Nanobody mutations at a hydrophobic site on a SnoaL-like protein

The nanobody covers a largely hydrophobic surface of its target, a SnoaL-like domain-containing protein from Actinomycetes, where aromatic and aliphatic side chains from helices and strands lie beside a loop of glycine, alanine and proline. All structures and outcomes here are computed predictions, and none has been checked by experiment.

Target sequence: MDEKSVTELVGRYIAIWNESDDRARRALLDDVFTPGATYVDPNTAAEGAPAIDRYIAAAQRNFGGMSFTFGEVLTHHDAVHFAWQVGPAGGAPVVGGFDVAWLDGGRIARLYGFFTGC

Starting nanobody: EVQLLESGGGEVQPGGSLRLSCAASGFTVSSYDVHWYRQAPGKQREWVSTISSSGRTYYAESVKGRFTISRDNAKNTLYLQMSSLRAEDTAVYYCARGNTEQPLFFVWGQGTLVTVKP

Structure prediction before any mutation:
């Protein structure tokens, strides 16, 4: 994928975290992730869309009302690195980190999240 | 053990004021970003306000100009001063702190009920 298409994919991934409607969030997730995708961060290791969706929904219930944004996107071949932040709308971030992902056919097949501050 | 205990809820007329308190134990309030959330019946928990460890304050658009978050470091207590209360402010109010072991999954208090009577 070219850099512009990867950045658009990252944007759709971040939109999952900002989407509170269960059906809309799952549709975005199915568009962004491969069916057998894995998601790993310090809190979970999830496999497949239903498990990833349940984790995101649980985090949203705990963290709701805040917005996720993303920063610099770096990509080489099928590897992607991007920074992200979450915090009050219009305010400073309260959690930040970066993700590394491996793409397959324009979707995320593996994603590893790392937190850089709380 | 980290604990948060909300108090100060009650019934109030529209246009009235209340001050909520959140007594913290097991950590120092000024060392963390600390938050107020609320949950109306049948709705998702929503973010209300944050005071950062550096002392910066942030508010949801729906409460700007009416609510003030503050802390008293000597008492290890977080406050929410609410004024110009409206029926839509009726909710259980929770205080929360970031969780260093599970970012995105805050430590929560038990909540205190605020009812704005018609």
């Amino acid at each position: 994928m070219d850099e512009k298409s990867v950045t658009e994919l990252v944007g759709r991934y971040i939109a999952i975290w900002n989407e509170s409607d269960d059906r809309a969030r799952r549709a975005l997730l199915d568009d962004v992730f491969t069916p057998g995708a894995t998601y790993v961060d310090p809190n979970t290791a999830a496999e497949g869309a239903p498990a990833i969706d349940r984790y995101i929904a649980a985090a949203q219930r705990n963290f709701g009302g805040m917005s996720f944004t993303f920063g610099e996107v770096l990509t080489h071949h099928d590897a992607v690195h991007f920074a992200w932040q979450v915090g009050p709308a219009g305010g400073a971030p309260v959690v930040g980190g970066f993700d590394v992902a491996w793409l397959d056919g324009g979707r995320i097949a593996r994603l590893y999240g790392f937190f850089t501050g709380c | 053990e980290v604990q948060l205990l909300e108090s100060g809820g009650g019934e109030v007329q529209p246009g009235g004021s209340l001050r909520l308190s959140c007594a913290a134990s097991g950590f120092t309030v000024s060392s963390y970003d600390v938050h107020w959330y609320r949950q109306a019946p049948g709705k998702q928990r929503e973010w209300v306000s944050t005071i950062s460890s550096s002392g910066r304050t942030y508010y949801a658009e729906s409460v700007k100009g009416r609510f003030t978050i503050s802390r008293d470091n000597a008492k290890n207590t977080l406050y929410l001063q609410m004024s110009s209360l409206r029926a839509e402010d009726t909710a259980v109010y929770y205080c929360a702190r970031g969780n260093t072991e599970q970012p995105l999954f805050f430590v929560w208090g038990q909540g205190t009920l605020v009812t704005v009577k018609p």

Numbering runs sequentially along each chain, not by an antibody scheme. Initially, the binder's CDR3 meets the target through Pro103 to Phe106, supported by His35 in CDR1, Tyr58 in CDR2 and framework residues Tyr37, Trp47 and Trp108. Each mutant is built from and compared with the template, the best design so far.

(1) Y58V/F106A shortens Tyr58, which rests on target Gly91 and Ala92, and Phe106, which lies against target Phe63 and Met66 and hydrogen-bonds through its backbone to Asn62. Predicted binding is reduced, and the template stays. The mutant cannot be placed reliably; lost packing is a plausible cause, but neither mutation is isolated.

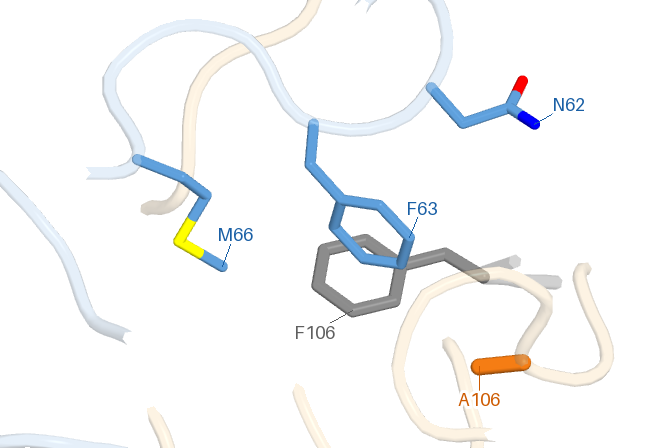
F106A near target Asn62, Phe63 and Met66, with the old side chain gray, the new one orange and target residues blue. The close-ups each come from a single predicted structure, whose polar contacts are dashed; the text follows the consensus of the predictions, so the two can differ.

(2) L104F/F106L exchanges two CDR3 side chains. Leu104 sits among target Trp17, Ala59, Phe63, Phe68, Val95 and Phe115, while Phe106 covers Phe63 and Met66. The modelled interaction gets stronger, and this mutant becomes the template. Phe104 trades target Phe63 and Val95 for Tyr55, Met66, Trp84 and Val86, and Leu106 keeps Phe63 and the backbone bond to Asn62. The ring may fill this aromatic pocket better, outweighing losses such as the bond from binder Pro103 to target Asn43, although the gain belongs to the pair.

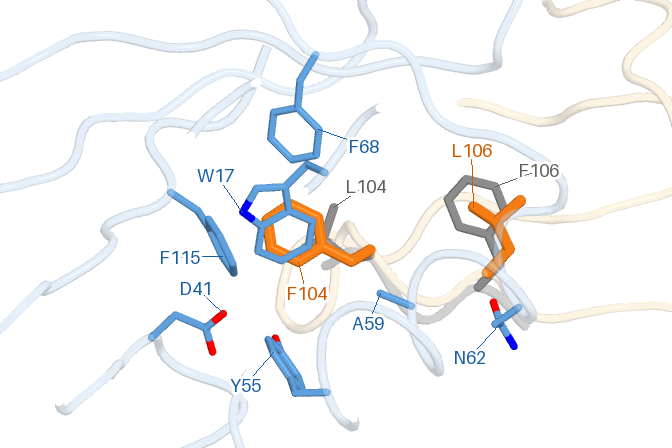
L104F/F106L among target Trp17, Tyr55, Asn62, Phe68 and Phe115.

(3) S52Y enlarges a CDR2 serine that has no lasting contact with the target. Predicted binding is improved, so Tyr52 is carried forward. It lies against target Ala92 and Val94 and hydrogen-bonds to the backbone of Pro93. Tyrosine apparently spans a gap that serine cannot, offering a ring to nonpolar side chains and a hydroxyl to the main chain.

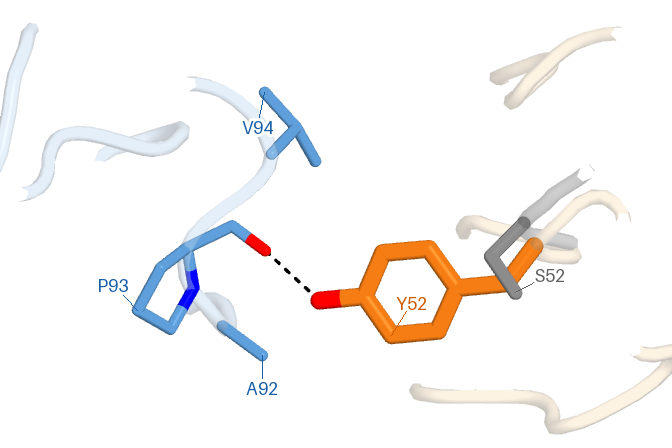
S52Y beside target Ala92, Pro93 and Val94.

(4) Q102K/F104L/F105H alters Gln102, next to target Asn43; Phe104, in the pocket; and Phe105, on the target's helical residues Tyr55, Ala58, Ala59 and Asn62. This mutant is expected to be a much weaker binder and is dropped. Lys102 only grazes target Asn43, and His105 leaves the helix for that same residue. Leu104 touches target Phe63 and Phe115 and makes a backbone bond to Asn62, which binder Leu106 loses. Diminished hydrophobic packing across CDR3 probably explains the result.

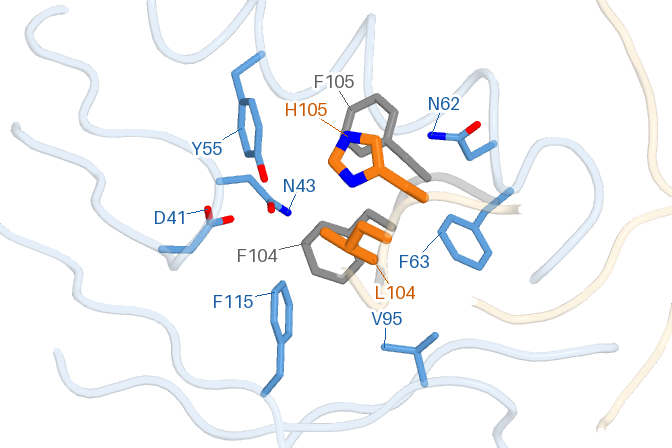
F104L/F105H with target Asn43, Tyr55, Asn62, Phe63 and Phe115.

(5) Y52S/Q102N/F104L replaces Tyr52 along target Ala92 to Val94, Gln102 beside target Asn43, and Phe104 in the pocket. The modelled interaction gets much weaker, and the template is retained. No dependable binding mode emerges. Reversing two previously adopted mutations may be responsible, though Asn102 could also contribute.

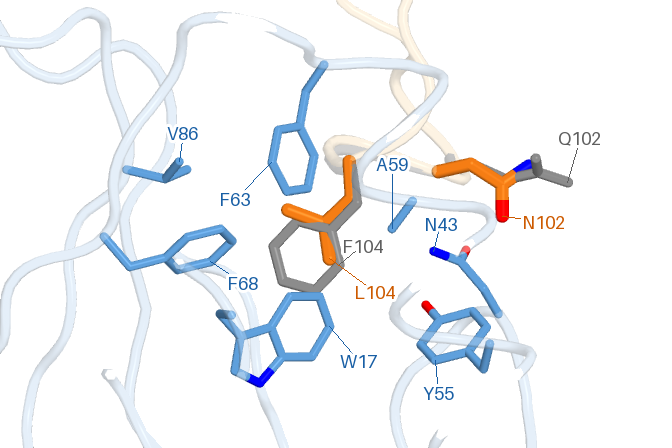
Q102N/F104L with target Trp17, Asn43, Tyr55 and Phe68.

(6) V29I/D33Y/Y58R spans CDR1 and CDR2. Val29 has no persistent partner, Asp33 brushes target Val94, and Tyr58 rests on target Ala92. The mutant is expected to be a stronger binder, and all three mutations enter the template. Tyr33 packs against target Val94 and Cys118, Arg58 keeps the Ala92 contact, and Ile29 remains unengaged. A ring plausibly suits this nonpolar patch better than a carboxylate, but the individual contributions are unresolved here.

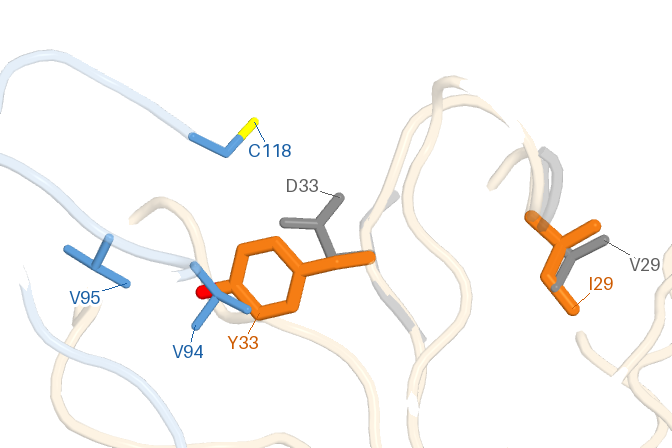
V29I/D33Y with target Val94, Val95 and Cys118.

(7) Y33M/R58I places aliphatic side chains where Tyr33 meets target Val94 and Cys118 and Arg58 meets target Ala92. Predicted binding is greatly reduced, and neither mutation is kept. The complex is too uncertain to assign contacts. Loss of the ring, a branched residue at position 58, or both could be the cause.

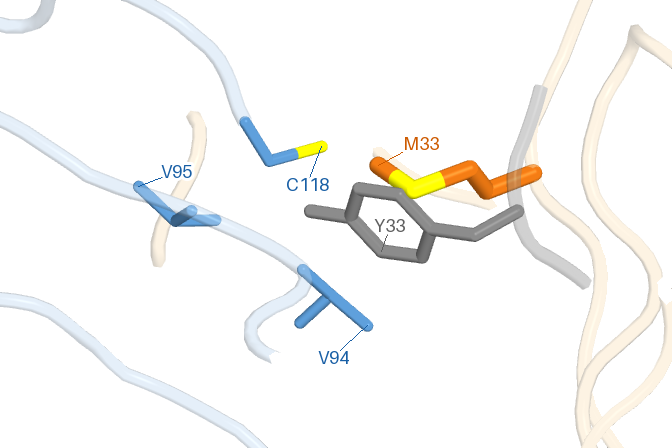
Y33M near target Val94, Val95 and Cys118.

(8) T100P changes a CDR3 threonine that does not steadily touch the target. The modelled interaction becomes far weaker, so Thr100 stays. Pro100 reaches target Cys118 and binder Phe104 gains Ala59, but binder Tyr37 loses its packing and hydrogen bond with target Phe63, and binder Trp47 loses target Gly90. Proline restricts the backbone and may reshape CDR3 enough to loosen the framework's fit.

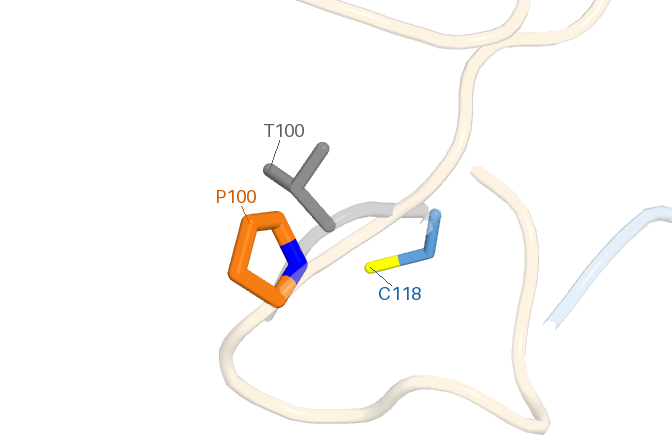
T100P beside target Cys118.

(9) F104H substitutes a smaller, polar ring for Phe104, which now contacts target Trp17, Tyr55, Met66, Phe68, Trp84, Val86 and Phe115. A much weaker binder is expected, and the template stands. The mutant has no reliable docked position. Burying histidine's nitrogens among mostly nonpolar groups is probably costly, suggesting that aromaticity alone is insufficient.

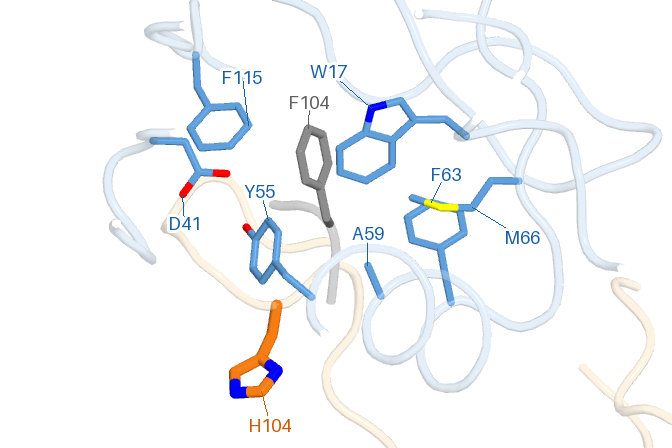
F104H laid onto the template's pose, with target Trp17, Tyr55, Met66 and Phe115.

(10) H35F/P103M/F105I changes His35, which skims target Pro88 and Val94; Pro103, on target Val95 and Phe115; and Phe105, on the helix. Predicted binding is reduced, and the mutant is set aside. The nanobody shifts: Met103 contacts target Phe63, Met66, Val94 and Val95 and bonds through its backbone to Asn62, Ile105 touches target Asn43 and Tyr55, and Phe35 finds no steady partner. Binder Tyr33 leaves its patch, so the new contacts seem not to repay those displaced.

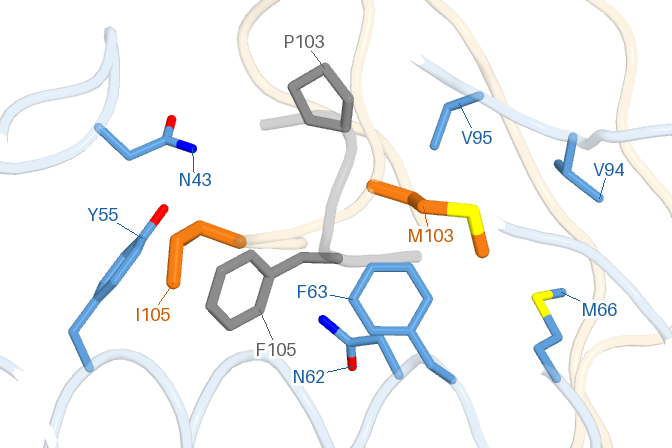
P103M/F105I with target Asn43, Tyr55, Asn62, Phe63, Met66 and Val94.

(11) Y33T puts a small, branched residue where Tyr33 lies on target Val94 and Cys118. The modelled interaction gets much weaker; Tyr33 is retained. No trustworthy arrangement is found, and threonine is probably too short for the patch. This single mutation supports a role for Tyr33, although reach is not the whole explanation, since earlier templates dock with Asp33.

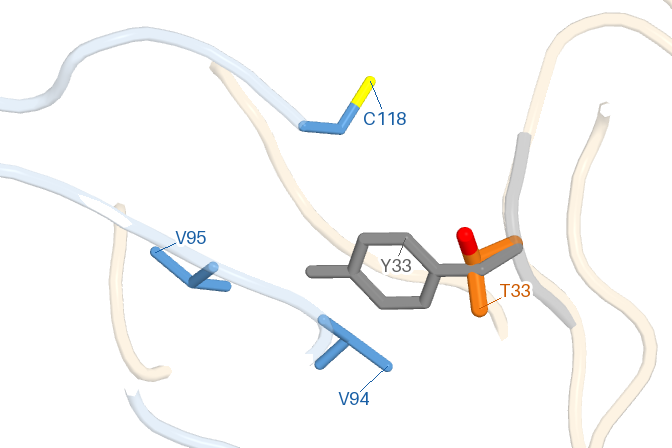
Y33T laid onto the template's pose, with target Val94, Val95 and Cys118.

(12) F105I removes the ring lying along target Tyr55, Ala58, Ala59 and Asn62. Predicted binding is sharply reduced, leaving the template as it is. The mutant's placement is uncertain. Isoleucine is also hydrophobic, so shape probably matters: a flat ring may cover the helix's small alanines better than a branched chain.

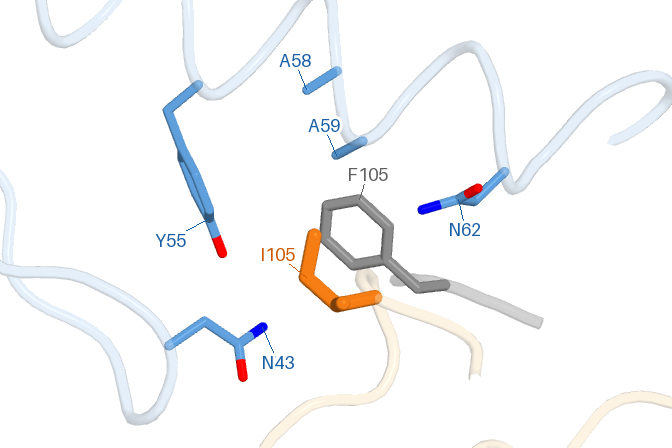
F105I with target Tyr55, Ala58, Ala59 and Asn62.

(13) H35I/Y52L/F104M replaces His35, loosely beside target Pro88 and Val94; Tyr52, bonded to target Pro93 and resting on Val94; and Phe104 in the pocket. The result is expected to be a far weaker binder and is not adopted. Ile35 grazes target Met66, and Leu52 grazes target Val94 with no hydrogen bond. Met104 occupies the pocket but misses target Tyr55, Met66, Trp84 and Val86. Losses in both CDR2 and CDR3 may contribute.

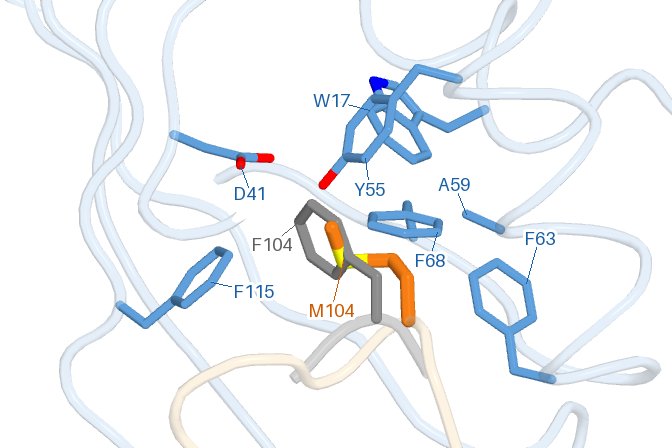
F104M among target Trp17, Ala59, Phe63, Phe68 and Phe115.

(14) Q102L/P103S alters Gln102, against target Asn43, and Pro103, against target Val95 and Phe115. The modelled interaction weakens greatly, and both mutations are discarded. Leu102 now touches target Phe115, while Ser103 hydrogen-bonds to target Asn43. These contacts may fail to replace proline's packing and its restraint of the loop.

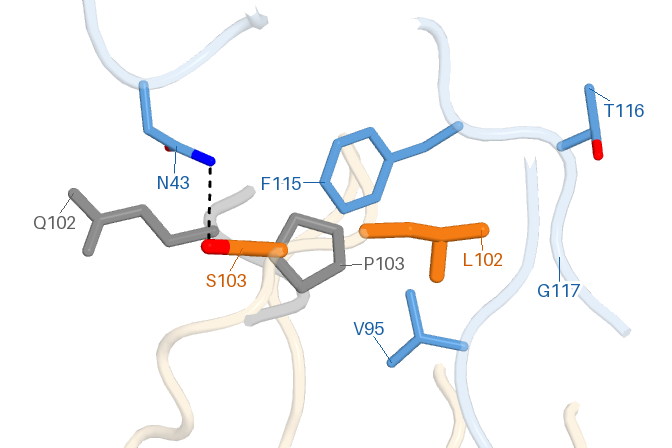
Q102L/P103S near target Asn43, Val95 and Phe115.

(15) F105Y adds a hydroxyl to the ring on target Tyr55, Ala58, Ala59 and Asn62. Predicted binding is much reduced, so Phe105 remains. Without a reliable complex, contacts cannot explain this; the hydroxyl may lack room or a hydrogen-bonding partner.

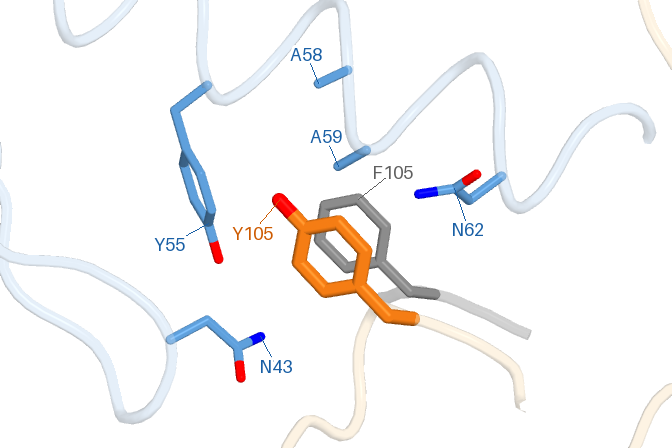
F105Y with target Asn43, Tyr55, Ala58, Ala59 and Asn62.

(16) R56S/T100P changes Arg56 in CDR2 and Thr100 in CDR3, neither of which has a lasting target contact. The mutant is expected to be a much weaker binder, and the template is kept. No well-defined complex results. Because T100P alone is strongly unfavorable, proline is the likely cause, while the effect of R56S is unknown.

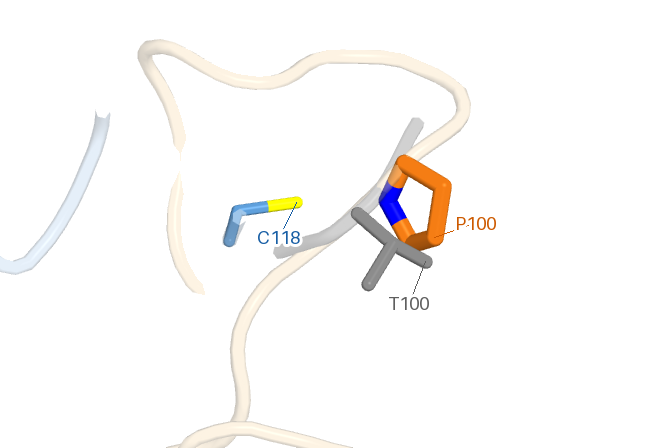
T100P with target Cys118.

The best design is mutant 6, which carries V29I/D33Y/S52Y/Y58R/L104F/F106L relative to the start. Its predicted binding is greatly improved over the starting nanobody's, and its interface is modelled with moderate confidence.

Final sequence: EVQLLESGGGEVQPGGSLRLSCAASGFTISSYYVHWYRQAPGKQREWVSTIYSSGRTRYAESVKGRFTISRDNAKNTLYLQMSSLRAEDTAVYYCARGNTEQPFFLVWGQGTLVTVKP

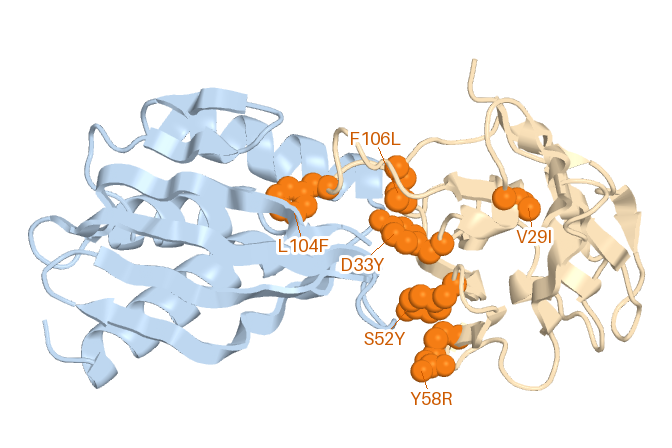
The final complex, with the target pale blue, the binder pale orange and side chains that differ from the start as orange spheres.

Against this target, the predictions favor a hydrophobic CDR3 with Phe104 in the aromatic pocket and Phe105 along the helix. Around them, binder Gln102 meets target Asn43, Pro103 covers target Val95 and Phe115, and Leu106 rests on target Phe63 with its backbone bonded to Asn62. They also favor tyrosines at binder positions 33 and 52, which reach target Val94 and, respectively, Cys118 and the Pro93 backbone. The binder's unmutated Tyr37, Trp47 and Trp108 complete the interface around target Phe63, Pro88 and Asn62.

Judged by single mutants, the predictions disfavor histidine at binder position 104, isoleucine or tyrosine at 105, threonine at 33 and proline at 100. Replacing Pro103 or trimming position 106 to alanine also looks unfavorable, although that evidence comes only from combined mutations.